Scientist: The target is an LSM domain-containing protein, with this sequence: MKRSELEKYLGKVVTIKLFDNDVITGELHKTGEERFRNDQNLYIPQKCYFLINPQSCLFKSSHVKKLTEGR

The binder starts as this antibody Fv: VH: DVQLVESGGGLVQPGGSLRLSCTVSGISVSYAAITWVRQAPGKGLEYIGYIRSRGGTNYADSVKGRFTISKDTSKNTVYLQMNSLRAEDTAVYYCARSNNSPYSLGLWGQGTLVTVSS VL: DIQMTQSPSTLSASVGDRVTITCQSSQNVYDNDFLSWYQQKPGKAPKLLIYWVNNLQSGVPSRFSGSGSGTEFTLTISSLQPDDFATYYCAGVYENGTMTFGQGTKLEIK

Modelled complex:
């Protein structure tokens, strides 16, 4: 999935299918934002993404096969 | 703090069965992917398989059809059921979880030894 | 079958040396960069050093670095310390989420 298309959903609840067909759901966020400065795993990586509530592992936009808004 | 603790290892005869447990604390297994990795004595690491957050599984060819990974969310535990055991299955078995990147195994248990011998 | 080959199998070095370890995969790792490096000491579980080729795991010293893409990858230790004598493994992730470890490189004191 292109980065510009994925970033349209920042702050929204999404359901994502990853390259290995794992399915994760949560609120979409981007690494490197100042609000994450106290978690090096979320602050230092660049151009990576993760979900919260619940928190997922990091992924790249190229790892996303499918995205739908909502749960 | 997330922790993983393996248990259930021991001595078993060839052809026998054994179930290993990976007890997880600090996170629900409903939201975690858990990977099993083994290491035969004096040898390197070998991927066994994983269970996804939504319950789907993947297995290495060396164990496909003999090993099954499952989870019990009420006990926050992932299981490795091993059937038709062979001498070459003798190893320390680790469970592990990704910390940052998927499949980048940043959290490991201490391991549990399985010995397959007559 | 996917094969991941490390070289060398054993490496002797002195404190302060620059060390390189390579991994060669029989197929491209996913996205050409889905490769991790692990350190293991006797009797202990492996420890993640690097993920996605060149991202240092939290708490790992900056003397560790990684490079490569596709099928060929390198771990470098810029100035070897006593704590770095261990066995090192790479692991590649491929399409459909399969993972393959290299056979390991034992780093010994010279």
């Amino acid at each position: 999935m292109k980065r510009s298309e994925l970033e349209k959903y920042l702050g929204k609840v999404v359901t994502i299918k990853l390259f290995d067909n794992d399915v994760i759901t949560g609120e979409l966020h981007k690494t490197g934002e100042e609000r994450f400065r106290n978690d090096q795993n979320l602050y230092i990586p660049q151009k990576c993404y993760f979900l919260i509530n619940p928190q997922s592992c990091l992924f790249k936009s190229s790892h996303v096969k499918k995205l739908t808004e909502g749960r | 703090d997330v922790q993983l603790v393996e248990s259930g290892g021991g001595l078993v005869q060839p052809g026998g069965s054994l179930r290993l447990s990976c007890t997880v604390s600090g996170i629900s297994v409903s939201y975690a992917a858990i990977t099993w990795v083994r290491q035969a004595p004096g040898k390197g690491l070998e991927y066994i398989g994983y269970i996804r957050s939504r319950g789907g599984t993947n297995y290495a060819d060396s164990v496909k059809g003999r090993f099954t990974i499952s989870k019990d969310t009420s006990k926050n535990t992932v299981y490795l059921q091993m059937n038709s055991l062979r001498a070459e299955d003798t190893a320390v078995y680790y469970c592990a979880r990704s910390n940052n990147s998927p499949y980048s195994l940043g959290l490991w248990g201490q391991g549990t030894l399985v010995t397959v011998s007559s | 079958d996917i094969q991941m080959t490390q070289s060398p199998s054993t490496l002797s070095a002195s404190v302060g040396d620059r060390v390189t370890i390579t991994c060669q995969s029989s197929q491209n790792v996913y996205d050409n960069d889905f490769l991790s490096w692990y350190q293991q000491k006797p009797g202990k579980a492996p420890k993640l050093l690097i993920y996605w080729v060149n991202n240092l795991q939290s708490g790992v010293p900056s003397r560790f670095s990684g490079s490569g893409s596709g099928t060929e990858f390198t771990l470098t230790i810029s100035s070897l310390q006593p704590d770095d004598f261990a066995t090192y493994y790479c692991a590649g992730v491929y399409e459909n989420g399969t993972m393959t470890f290299g056979q390991g490189t034992k780093l010994e004191i010279k």

Where does it sit?

Colleague: Across loops carrying F19, D20 and C57 to K60, neighbouring strands, and the helical residues N41, S62 and H63. Unprefixed residues are the target's, while H: and L: mark the binder's heavy and light chains, each numbered sequentially. All structures and outcomes here are computed predictions, unverified by measurement.

Scientist: H:Y31 rests on P54, and L:F34 on F19 and H63. Does H:Y31F/L:F34V help, hurt or do neither?

Colleague: It is predicted to hurt. H:F31 keeps P54, but L:V34 loses F19, perhaps because valine is too short. The start remains the running best.

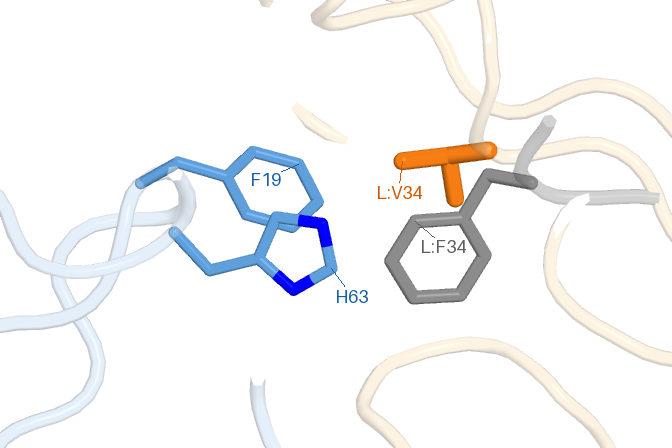
L:F34V beside F19 and H63, with the old side chain gray, the new one orange and target residues blue. In every panel, a dashed line is a polar contact in that particular model; the discussion ignores those that don't recur across predictions.

Scientist: L:W52 lies against C48, L58, F59, K60 and H63; L:G97 grazes F19 and D20. What does L:W52R/L:G97K do to engagement?

Colleague: Probably much weaker engagement, so it is dropped. The binder cannot be placed reliably, and losing tryptophan's broad ring is a plausible cause.

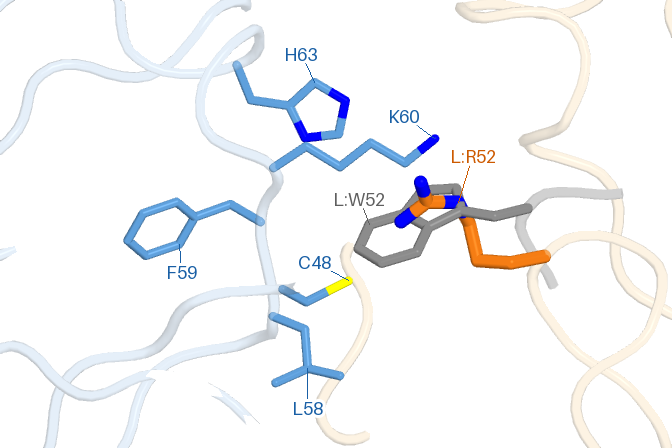
L:W52R with C48, L58, F59, K60 and H63.

Scientist: H:S53 hydrogen-bonds to D22. Is H:S53V/L:G97K better, worse or the same?

Colleague: Far better in the prediction, and it becomes the running best. H:V53 bonds to D22 through its backbone, as H:R54 now does, while L:K97 lies against F19 and D20. Either edit could be responsible.

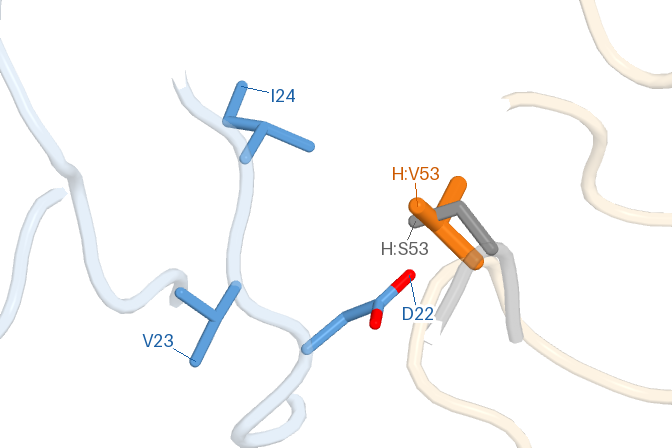
H:S53V with D22, V23 and I24.

Scientist: H:R52 bonds to D20's backbone and touches D22; framework residue L:Y51 meets L58. Which binds more strongly, H:R52Y/L:Y51K or the running best?

Colleague: The running best, by a wide predicted margin. The variant's placement is uncertain, though removing a positive charge beside two aspartates may contribute.

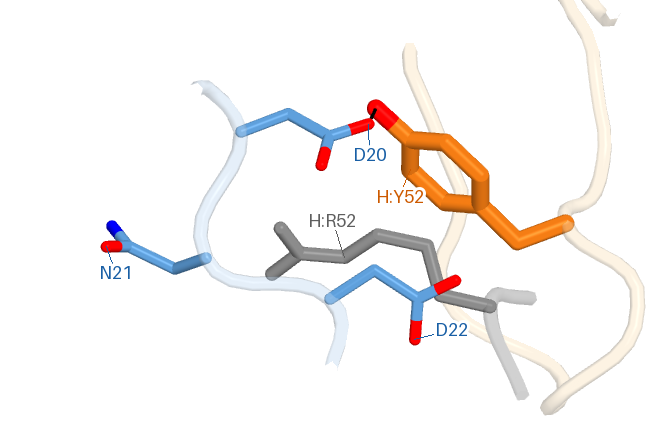
H:R52Y with D20, N21 and D22.

Scientist: H:N99 grazes C57, H:P102 contacts F19 and C57, and L:S58's backbone bonds to N41. How do you rate H:N99I/H:P102V/L:S58L?

Colleague: It is expected to hurt badly. H:I99 still only grazes C57, H:V102 loses it, and L:L58 trades the N41 bond for contact with Q40. The added hydrophobic groups apparently find little to cover.

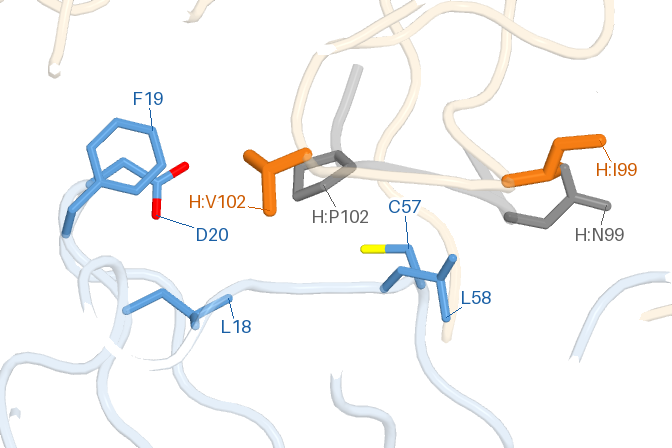
H:P102V/H:N99I with F19, C57 and L58.

Scientist: H:V53 bonds to D22, H:P102 touches F19 and C57, and H:Y103 contacts F19 and bonds to D20. What follows from H:V53R/H:P102Y/H:Y103R?

Colleague: Probably stronger engagement, and all three carry forward. H:R53 forms a salt bridge with D22 and touches I24, while H:R103 pairs with D20. H:Y102 spreads over L18, F19 and C57, bonds to both aspartates, and makes a backbone-to-backbone bond with L58. Matching charges and fuller packing may both contribute.

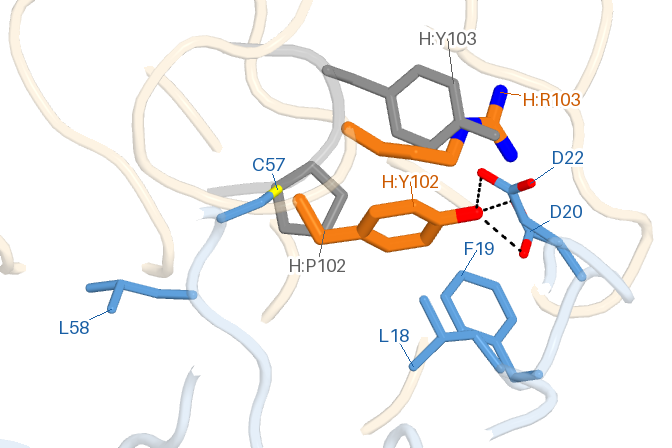
H:P102Y/H:Y103R with L18, F19, D20, D22, C57 and L58.

Scientist: H:S98 grazes C57, and H:N99 now lacks a stable contact. Is H:S98D/H:N99Y better, worse or the same?

Colleague: Better, as modelled, making it the running best. H:D98 settles against C57, H:Y99 bonds to N41, and neighbouring H:N100 gains contact with L58 and a bond to N41's backbone. This may anchor CDR-H3 more firmly.

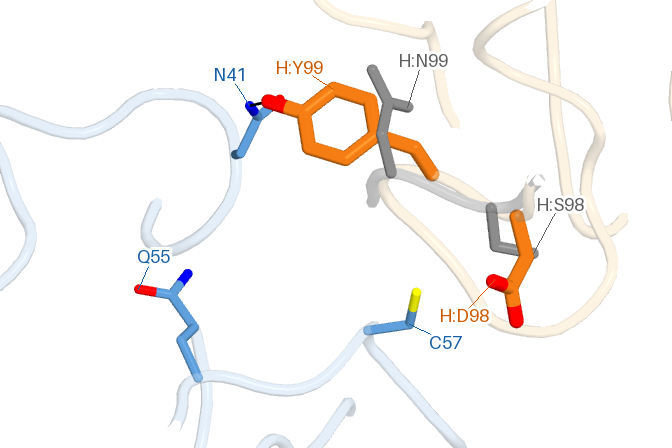
H:N99Y/H:S98D with N41, Q55 and C57.

Scientist: H:Y102 bonds to D20, L:D31 bonds to S62, and L:Y94 grazes F19. Rank H:Y102F/L:D31E/L:Y94L against the running best.

Colleague: The running best is predicted to bind more strongly. H:F102 still packs widely but lacks the hydroxyl for D20, L:E31 loses the S62 bond, and L:L94 has no lasting contact. The missing hydrogen bonds may explain it.

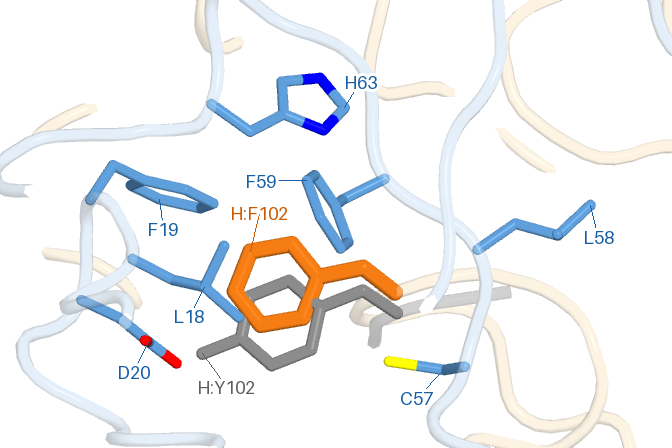
H:Y102F with L18, F19, D20, C57 and H63.

Scientist: H:Y102 covers L18, F19, D20 and D22; L:Y30 touches F19 and H63 and bonds to S62's backbone. Does H:Y102S/L:Y30F help, hurt or do neither?

Colleague: It hurts greatly in the prediction. H:S102 loses contact, leaving H:S101 to take over the L58 backbone bond, and L:F30 keeps only F19. Serine probably cannot fill the ring's space.

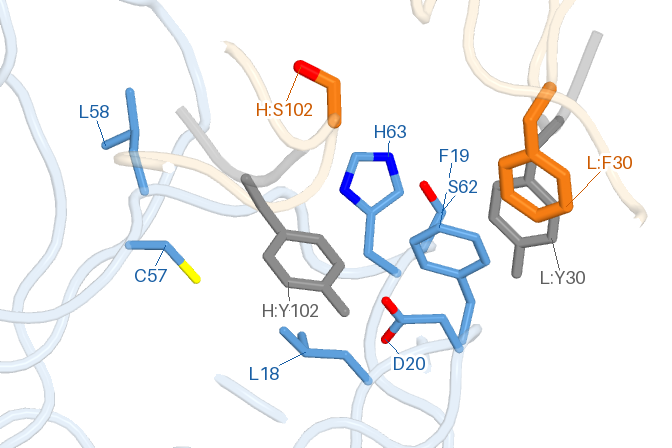
H:Y102S/L:Y30F with L18, F19, D20, S62 and H63.

Scientist: H:R54 rests on V23, and L:W52 on the patch around F59. What do you predict for H:R54L/L:W52T?

Colleague: Probably far weaker engagement. H:L54 keeps V23, but L:T52 loses the whole patch, again suggesting that tryptophan's large surface matters.

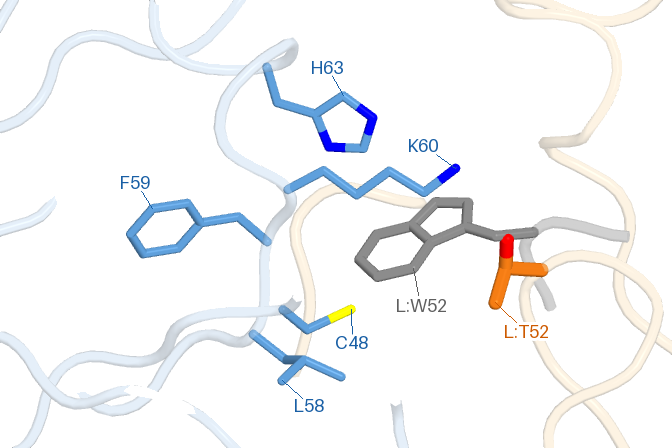
L:W52T with C48, L58, F59, K60 and H63.

Scientist: L:F34 touches F19 and H63, and L:K97 touches D20. Is L:F34L/L:K97Y better, worse or the same?

Colleague: About the same, as computed, so neither edit is kept. L:Y97 meets F19 and D20. L:L34 loses H63 but, unlike valine, retains F19, perhaps the more important partner.

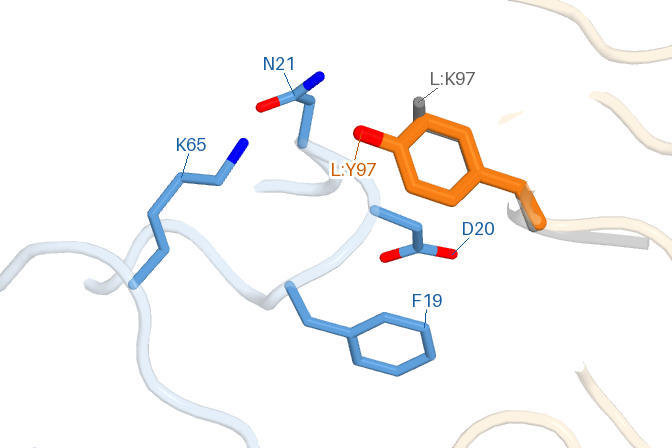
L:K97Y with F19, D20, N21 and K65.

Scientist: H:R52 spans D20 to D22, while L:Y30 and L:F34 share F19 and H63. How does H:R52K/L:Y30W/L:F34L rank?

Colleague: Predicted binding is roughly equivalent, and the running best stays. H:K52 preserves the charge and the bond to D20's backbone, L:W30 covers F19 and H63 without bonding to S62, and L:L34 holds F19. Similar chemistry seems to suffice.

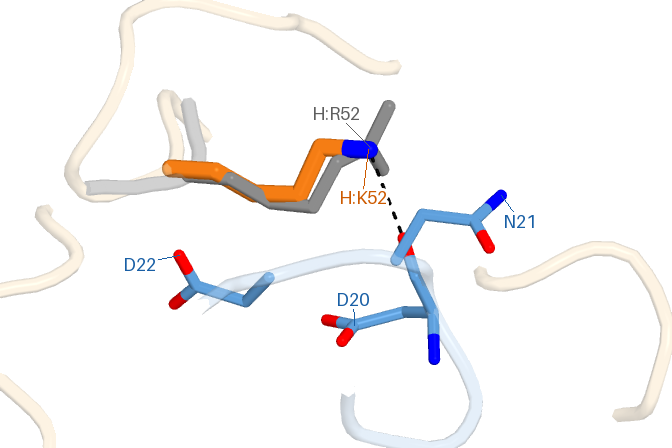
H:R52K with D20, N21 and D22.

Scientist: H:D98 sits against C57, and H:Y102 against the F19 loop. How do you rate H:D98N/H:Y102S?

Colleague: It is predicted to hurt. Neither new residue holds a contact, and the L58 backbone bond again passes to H:S101, suggesting that CDR-H3 shifts without the ring.

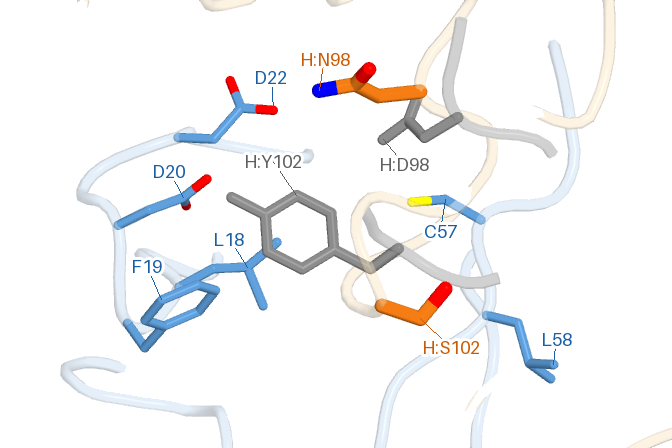
H:Y102S/H:D98N with F19, D20, C57 and L58.

Scientist: H:S101 skims C57 and L58, and L:D31 bonds to S62. How does H:S101Y/L:D31Q affect engagement?

Colleague: It probably weakens it. H:Y101 touches L58 and bonds to N41, but H:Y99 and H:N100 lose their N41 bonds, possibly through competition. L:Q31 touches S62 without bonding.

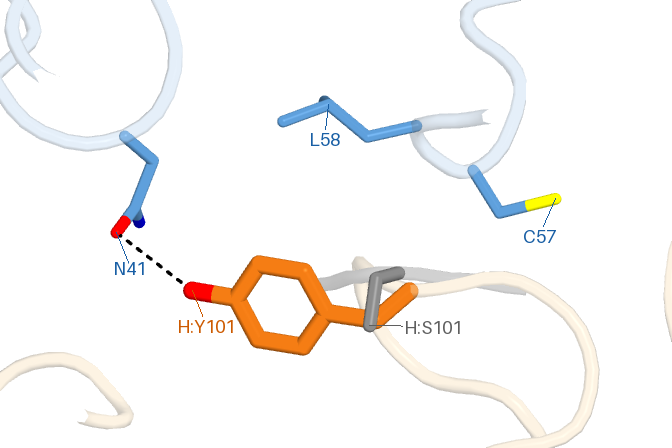
H:S101Y with N41, C57 and L58.

Scientist: H:R54 contacts V23, L:Y30 meets F19, S62 and H63, and L:S58 skims Q40 and N41. Is H:R54Q/L:Y30N/L:S58T better, worse or the same?

Colleague: Worse, by prediction. H:Q54 adds a bond to V23's backbone and L:T58 changes little, but L:N30 keeps only F19. Losing that ring, along with CDR-H3's bonds to N41, may outweigh the gain.

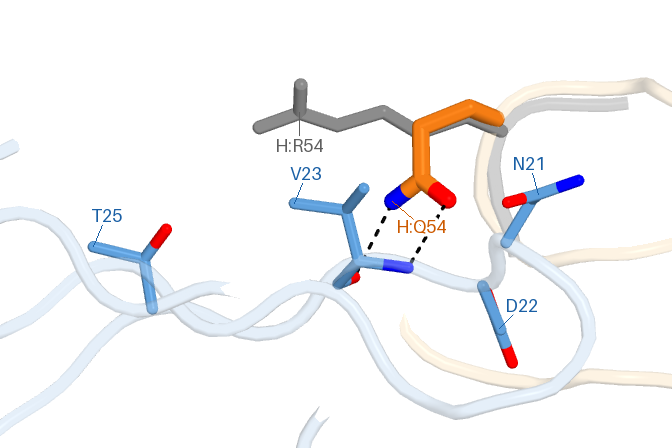
H:R54Q with N21, D22, V23 and T25.

Scientist: H:Y99 bonds to N41, and L:Y51 brushes P45 and L58. Which binds more strongly, H:Y99G/L:Y51I or the running best?

Colleague: The running best, as modelled. H:G99 merely grazes S56, L:I51 has no stable contact, and H:N100 also loses its N41 bond. Glycine may loosen the loop, though this step cannot separate the edits.

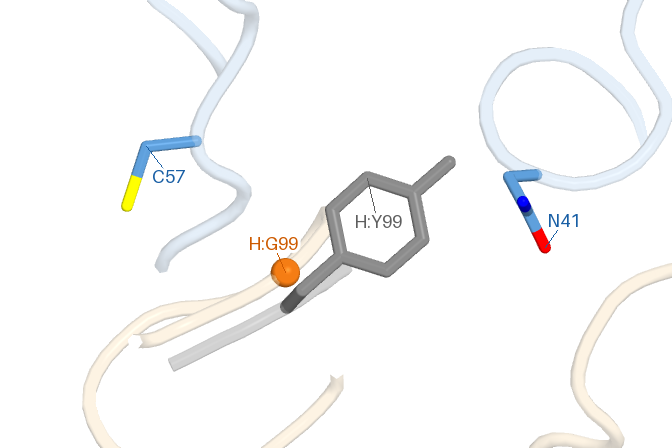
H:Y99G with N41 and C57.

Scientist: L:Y30 bonds to S62's backbone, and L:K97 rests on D20. Does L:Y30F/L:K97G help, hurt or do neither?

Colleague: It is predicted to be about neutral and is not kept. L:F30 retains F19 and H63 without the bond, and L:G97 just brushes D20. Both hydroxyl and lysine seem dispensable here, which points to H:Y102S as the main liability in the earlier step with L:Y30F.

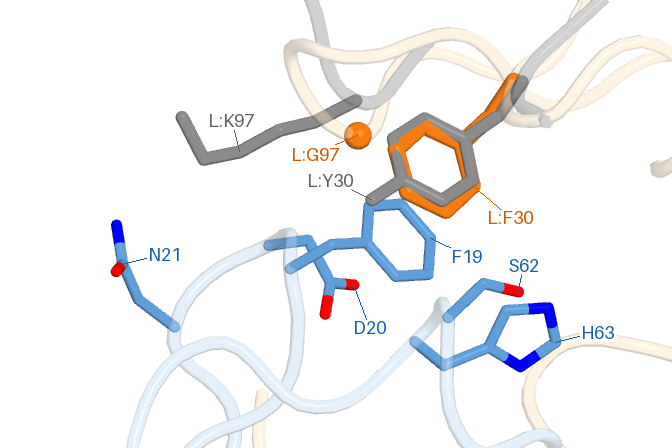
L:Y30F/L:K97G with F19, D20, S62 and H63.

Scientist: Which design is best overall?

Colleague: The one carrying H:S53R/H:S98D/H:N99Y/H:P102Y/H:Y103R/L:G97K, predicted to be far better than the start, with a confidently modelled interface: VH: DVQLVESGGGLVQPGGSLRLSCTVSGISVSYAAITWVRQAPGKGLEYIGYIRRRGGTNYADSVKGRFTISKDTSKNTVYLQMNSLRAEDTAVYYCARDYNSYRSLGLWGQGTLVTVSS VL: DIQMTQSPSTLSASVGDRVTITCQSSQNVYDNDFLSWYQQKPGKAPKLLIYWVNNLQSGVPSRFSGSGSGTEFTLTISSLQPDDFATYYCAGVYENKTMTFGQGTKLEIK

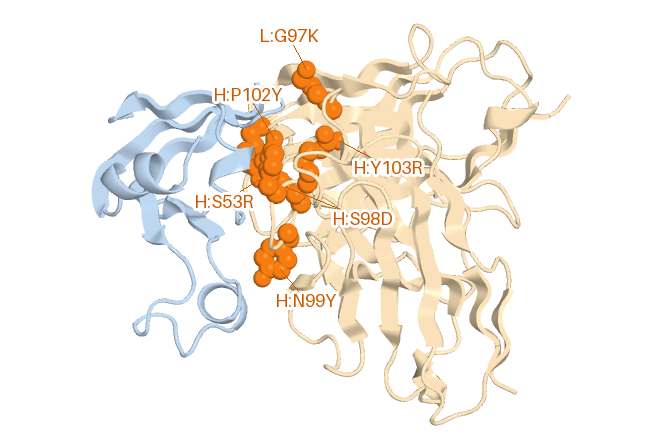
The whole final complex, with the target pale blue, the binder pale orange and side chains that differ from the start as orange spheres.

Scientist: What does this target want from a binder?

Colleague: The predictions favor positive side chains around D20 and D22: arginine or lysine at H:52, and arginines at H:53 and H:103. They favor tyrosine at H:102, combining packing on L18 and F19 with a bond to D20, and tryptophan at L:52 over the patch around F59. F19 also seems to suit an aromatic ring at L:30 and phenylalanine or leucine at L:34. Around this core, H:Y99 and H:N100 bond to N41, L:D31 bonds to S62, and L:D33 pairs with K60.

Because the edits come in groups, individual preferences remain inferences. Still, the predictions argue against replacing L:W52, shrinking H:Y102 or H:Y99, lengthening L:D31, or putting tyrosine at H:52 or H:101, asparagine at L:30 or valine at L:34.